Scientist: Which surface does this nanobody cover? The target is a bacterial SRPBCC domain-containing protein, and both chains are numbered sequentially.

Target: MSDSGGDALTLEIVREFDATPEKLFELFGSEEHLVHWWTPREQGHYFTTPYCKVDFRKGGRWRMCLLSPTGSEYWQGGSYTLLDPPSRLEFTFQWDEKEGQPDNEMQVSIRFDGLPGGRTRMTFRQWPFLEASQRDGHNGSWTAVFDALKSYVTAN

Starting nanobody: QVQLVESGGGLVQPGGSLRLSCAASGFTLSDAENYWVRQAPGKGPEWLSHMSASGNKIKYTDSVKGRFTISRDNAKNTLYLQMNSLKPDDTAVYYCVAERKLGAPRIYWGQGTQVTVSS

In silico complex, binder last:
């Protein structure tokens, strides 16, 4: 079944962090941390997270609101489908329906590979996108989010 | 690469007019919510005007209603702010802002253009 998406539009991002796999895994599962890094940031301007609930277990649900500086709310959520600490995390991802925001359900898969010096290579994948513009938009947003995560691990 | 570049600022006397331009590249302004924002020295940002992606909904903050007009030329992918009856209190850096919703929400700011209203 993992191979049935061979024609699906997929996003892959590979990033390195100055934190252990155990630390990164923790940061993905903690409401206290997520509210500080799970938002895109651009030129010192960013969305805030007025709602964040995470039941960090297989079958648990996660739900967030991203609040734009303009006052617009963007709701998202899903369920955890695999937690294999510290190396693998999988969950579903879906936006609430909103004009201009497709609400198709997607999968996310994250692998944390340990590197020398207490560092990690993270491989992030998300699929299926409805079209390339949706994937490219998420690529931009996740890149900004992971830049925020990189800064967050340095300070914490 | 997404970019918003403002131009048209400068020094003007009270009662004068200026037209600001914001050229967008790397995305289409009519796929985004478009804003003009200003920031005066020592103050927080003030959201002046909003144009919806379709262009059918336009709003202004009270301090600029009747004096400022937002418009957009989709063929040139450029947003405008016509500023009339300028006052010294309008002195600020003016920013073009776009909030894209396609795929995932993002917000982009230009570098700003200085407007100075003084005699």
């Amino acid at each position: 079944m993992s191979d049935s998406g061979g024609d699906a539009l997929t996003l892959e991002i590979v990033r390195e962090f100055d934190a252990t796999p155990e630390k990164l895994f923790e940061l993905f599962g903690s409401e206290e941390h997520l509210v500080h890094w799970w938002t895109p940031r651009e030129q010192g301007h960013y969305f805030t997270t007025p709602y964040c609930k995470v039941d960090f277990r297989k079958g648990g649900r996660w739900r967030m609101c991203l609040l734009s500086p303009t006052g617009s709310e963007y709701w998202q959520g899903g369920s955890y489908t695999l937690l294999d600490p510290p190396s693998r995390l999988e969950f579903t991802f879906q936006w609430d329906e909103k004009e201009g925001q497709p609400d198709n359900e997607m999968q996310v898969s994250i692998r944390f590979d340990g590197l020398p010096g207490g560092r990690t290579r993270m491989t992030f994948r998300q699929w299926p996108f409805l079209e390339a513009s949706q994937r490219d938009g998420h690529n931009g947003s996740w890149t900004a989010v992971f830049d925020a995560l990189k800064s967050y691990v340095t300070a914490n | 690469q997404v970019q918003l570049v403002e131009s048209g600022g400068g020094l003007v006397q009270p009662g004068g007019s200026l037209r600001l331009s914001c050229a967008a590249s790397g995305f289409t302004l009519s796929d985004a919510e478009n804003y003009w924002v200003r920031q005066a020295p020592g103050k927080g940002p003030e959201w002046l005007s909003h144009m919806s992606a379709s262009g059918n909904k336009i709003k202004y903050t009270d301090s600029v209603k009747g004096r400022f007009t937002i418009s957009r030329d989709n063929a040139k992918n450029t947003l405008y702010l016509q500023m009339n009856s300028l006052k010294p209190d309008d002195t600020a850096v003016y920013y073009c802002v776009a909030e894209r919703k396609l795929g995932a929400p993002r917000i982009y700011w230009g570098q700003g253009t200085q407007v100075t209203v003084s005699s």

Colleague: It covers several loops, adjoining strands and a helical stretch, mostly through CDR3. All structures and outcomes here are model predictions, untested by experiment.

Scientist: The first trial is G103D, in CDR3. What happens?

Colleague: The glycine only grazes the target's G100, Q101, P102, Q134 and H138. The change comes out ahead in the prediction and becomes the running best. Aspartate hydrogen-bonds to S133 and rests against it and Q134, probably giving the loop a foothold on the helix.

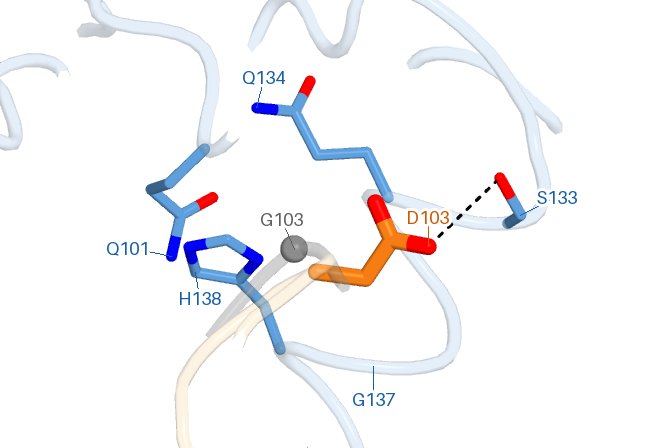
G103D near target S133 and Q134, with the old side chain gray, the new one orange and target residues blue. Dashes in these pictures mark polar contacts in a single prediction; the text goes by what most predictions agree on, which may be fewer bonds.

Scientist: And Y35D, in CDR1?

Colleague: The tyrosine lies against target T70. This variant scores far below the running best. Aspartate hardly reaches T70, and the binder shifts, suggesting that the ring helps seat it.

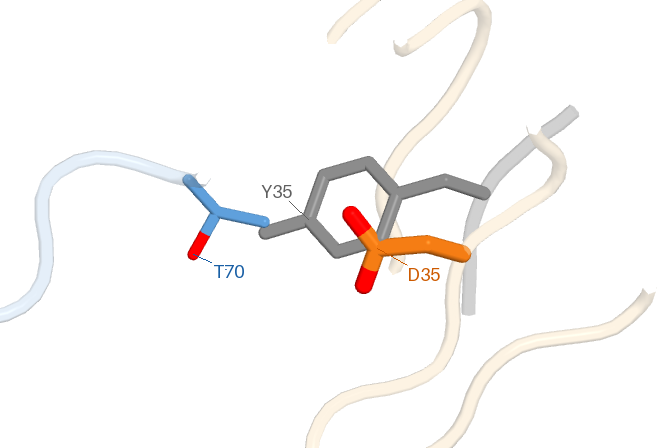
Y35D beside target T70.

Scientist: Back in CDR3, what about P105A?

Colleague: The proline nestles against the target's F47, Y74 and W95. Alanine underperforms by a wide margin in silico. It gains a backbone hydrogen bond to S141 but loses W95, so it likely underfills this aromatic pocket.

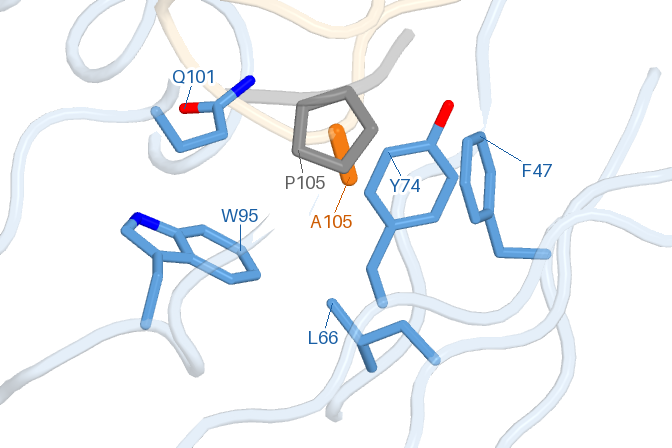
P105A among target F47, Y74 and W95.

Scientist: How does K101M fare?

Colleague: The lysine touches target Y74, forms a salt bridge with the target's E99 and bonds through its backbone to Q101. The change is computed to be strongly unfavorable. Methionine contacts Y74, W95 and Q101, but that apparently cannot replace the charge pairing and hydrogen bond.

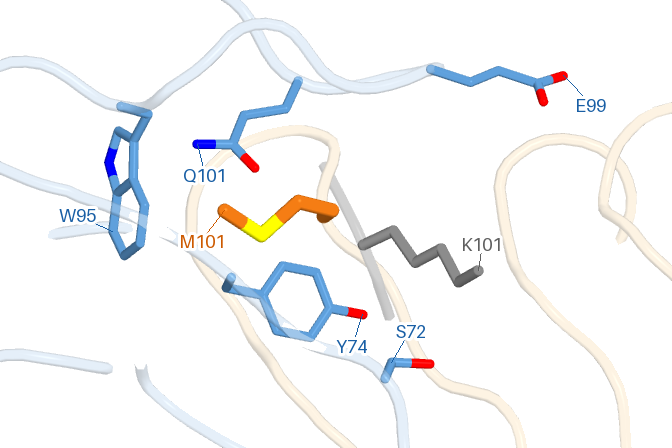
K101M near target Y74, W95, E99 and Q101.

Scientist: Suppose we make D103V.

Colleague: The aspartate contacts target S133 and Q134, hydrogen-bonding to the serine. Valine comes out behind in the prediction. It touches both, plus G137, but its side chain cannot hydrogen-bond, and binder K101 loses its salt bridge. A polar group seems to suit this spot better.

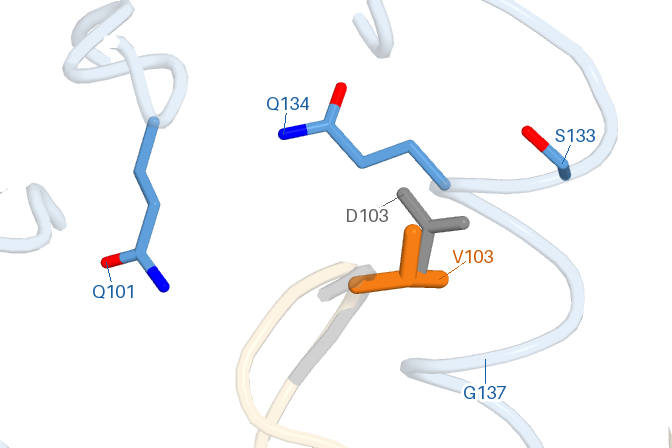
D103V beside target S133, Q134 and G137.

Scientist: What does I107H do?

Colleague: This CDR3 isoleucine sits against target F47 and P69. Histidine scores below the running best. It keeps both contacts and bonds to Y46's backbone, but the binder's E99 loses hydrogen bonds to S68 and T70, which may outweigh the gain.

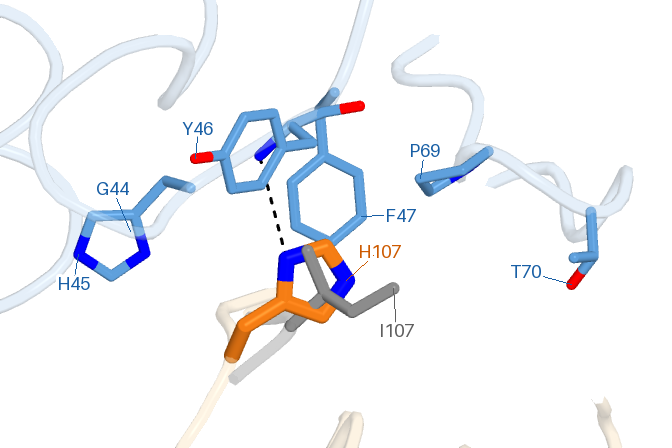
I107H next to target Y46, F47 and P69.

Scientist: And Y35S?

Colleague: Again this replaces the ring lying on target T70. The variant falls far behind in the prediction. Serine scarcely meets T70, and binder W109 loses its backbone bond to Q43. Since serine is neutral, lost bulk is a likelier explanation than charge for both results here.

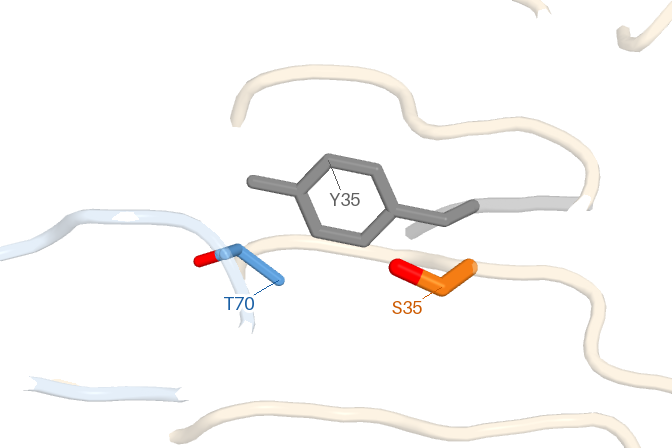
Y35S beside target T70.

Scientist: Where does L102K land?

Colleague: In the running best, this CDR3 leucine leans on target G100. Lysine outperforms it in silico and is carried forward alongside G103D. It only brushes G100 and Q101, while binder D103 now sits near the like-charged target E131, so the contacts don't explain the gain.

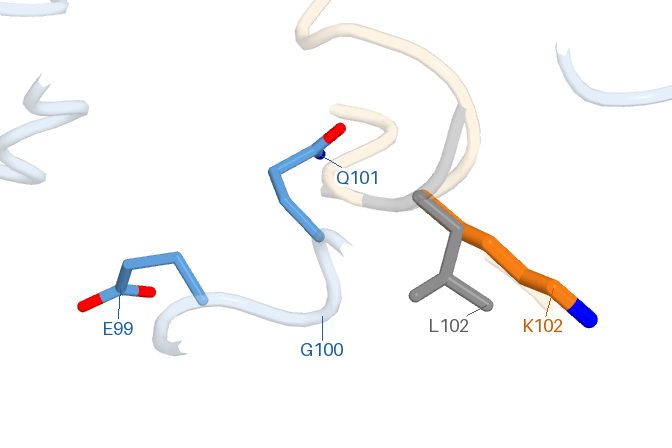
L102K near target E99, G100 and Q101.

Scientist: With that lysine present, what about reverting through D103G?

Colleague: The aspartate is near target E131 but still bonds to S133 and touches Q134. Reverting is computed to be unfavorable. Glycine makes a backbone bond to Q101 but gives up those helix contacts, and binder K101's salt bridge goes too. Aspartate appears worth its place despite the nearby negative charge.

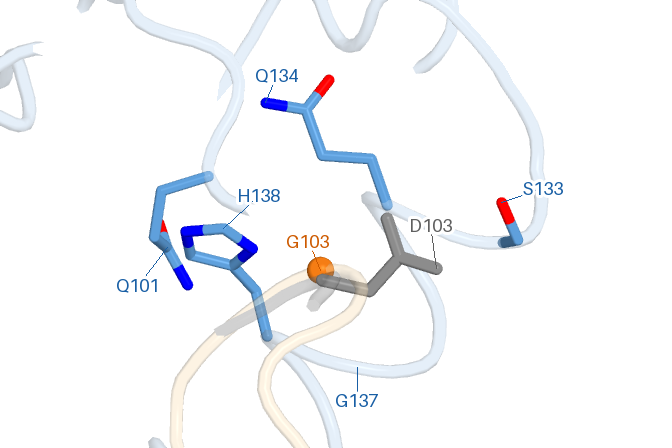
D103G near target Q101, S133 and Q134.

Scientist: What comes of P105F?

Colleague: The proline meets target F47, Y74 and W95, now with a backbone bond to S141. Phenylalanine scores far below it. The larger ring keeps all of these and adds P40 and L66, while binder A104 loses a backbone bond to Q101. Perhaps proline's shaping of the loop matters more than added contact.

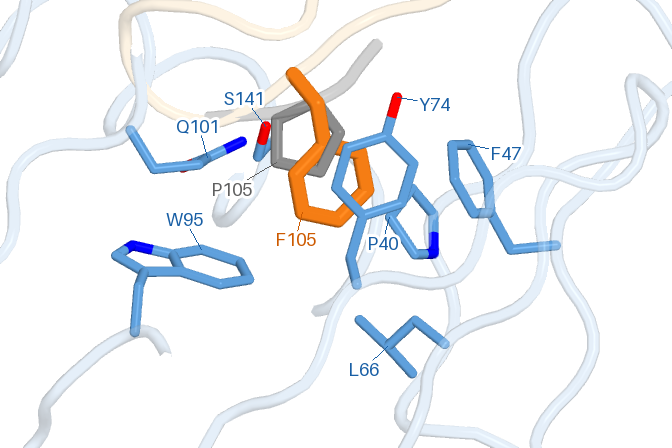
P105F among target P40, F47, L66, Y74 and W95.

Scientist: And I107K?

Colleague: That replaces the isoleucine on target F47 and P69. It underperforms heavily in silico. The model cannot place this binder reliably, so its contacts are unknown, though a charge plausibly fits poorly on that nonpolar patch.

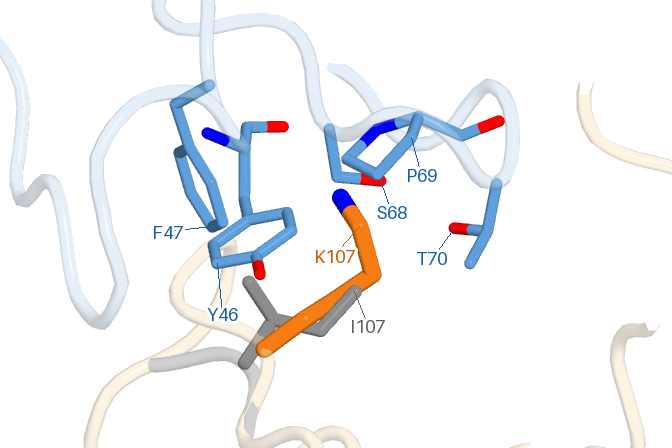
I107K laid onto the earlier design's pose, near target F47 and P69.

Scientist: What about E99L, in the binder's CDR3?

Colleague: This glutamate hydrogen-bonds to the target's S68, T70 and Y74. The change is computed to be highly unfavorable. No trustworthy arrangement of the complex emerges, but leucine's side chain cannot accept bonds from those hydroxyls, which probably removes an anchor.

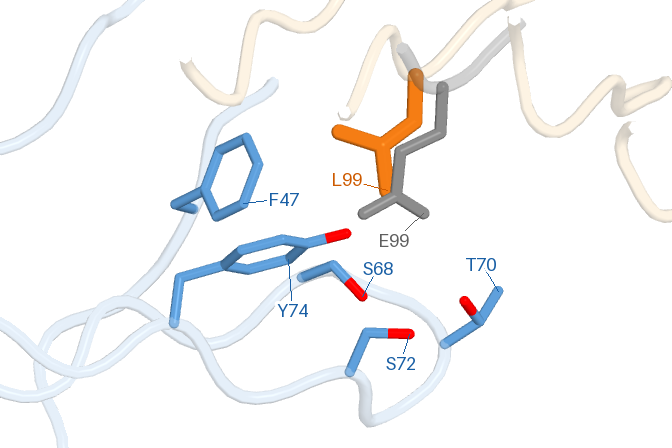
Binder E99L near target S68, T70 and Y74.

Scientist: How does R106T compare?

Colleague: This CDR3 arginine forms a salt bridge with target E42, bonds to G140's backbone and touches S141. Threonine comes out far behind in the prediction. It makes only a hydrogen bond to S141, presumably lacking the reach and charge to span loop and helix.

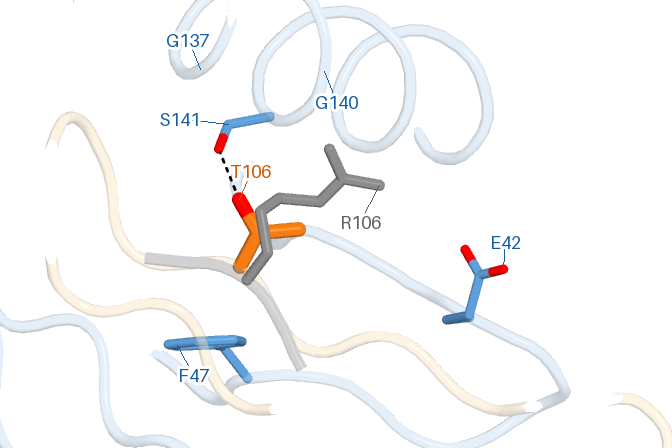
R106T near target E42, G140 and S141.

Scientist: And P105S?

Colleague: The proline occupies the pocket of target F47, Y74 and W95. Serine scores far below the running best. Its docking is too uncertain to read, but with alanine and phenylalanine also trailing, proline's compact, rigid ring seems to be what fits.

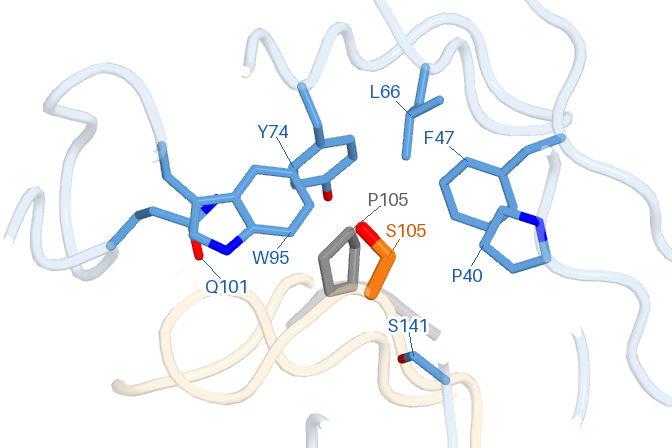
P105S among target F47, Y74 and W95.

Scientist: What happens with A104P?

Colleague: This CDR3 alanine touches target H138 and bonds through its backbone to Q101. Proline comes out ahead in the prediction and is kept. It contacts W95, G137 and H138, although the Q101 bond goes, as do binder D103's bond to S133 and P105's to S141. Added packing and a stiffer loop may more than compensate.

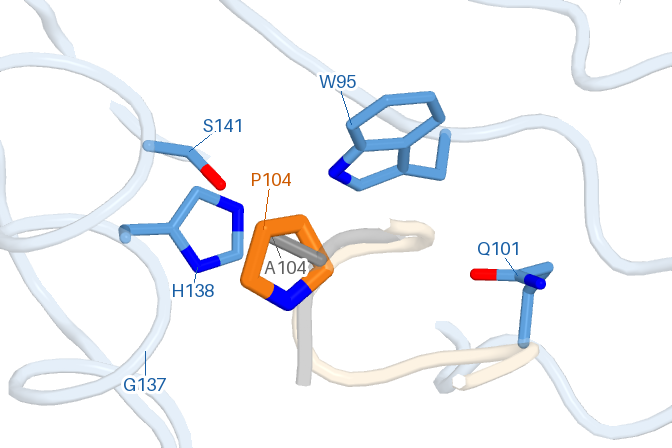
A104P against target W95, G137 and H138.

Scientist: So which design is best overall?

Colleague: The one carrying L102K/G103D/A104P, which scores far above the start and has a confidently predicted interface.

Final nanobody: QVQLVESGGGLVQPGGSLRLSCAASGFTLSDAENYWVRQAPGKGPEWLSHMSASGNKIKYTDSVKGRFTISRDNAKNTLYLQMNSLKPDDTAVYYCVAERKKDPPRIYWGQGTQVTVSS

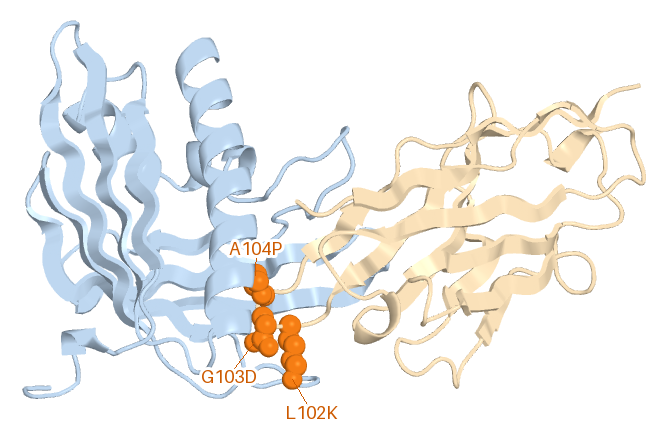
The final complex, with the target pale blue, the binder pale orange and side chains that differ from the start as orange spheres.

Scientist: What does this target want from a binder?

Colleague: The predictions favor a CDR3 with a nonpolar center and polar anchors around it. At the center, binder P104 and P105 fit against the target's aromatic residues, and I107 covers F47 and P69. Around them, binder E99 accepts bonds from S68, T70 and Y74, K101 pairs with the target's E99, and R106 pairs with E42. Binder Y35 supplies bulk against T70. Framework W47 and W109 also touch the target, but no trial tests them.

Lysine is preferred to leucine at binder position 102, for unclear reasons. At 103, aspartate beats glycine and valine, though in the final design it keeps only its contact with Q134.

The predictions argue against shrinking Y35, replacing P105, putting polar or charged groups at 107, or neutralizing the charged anchors, even when the replacement touches more of the target.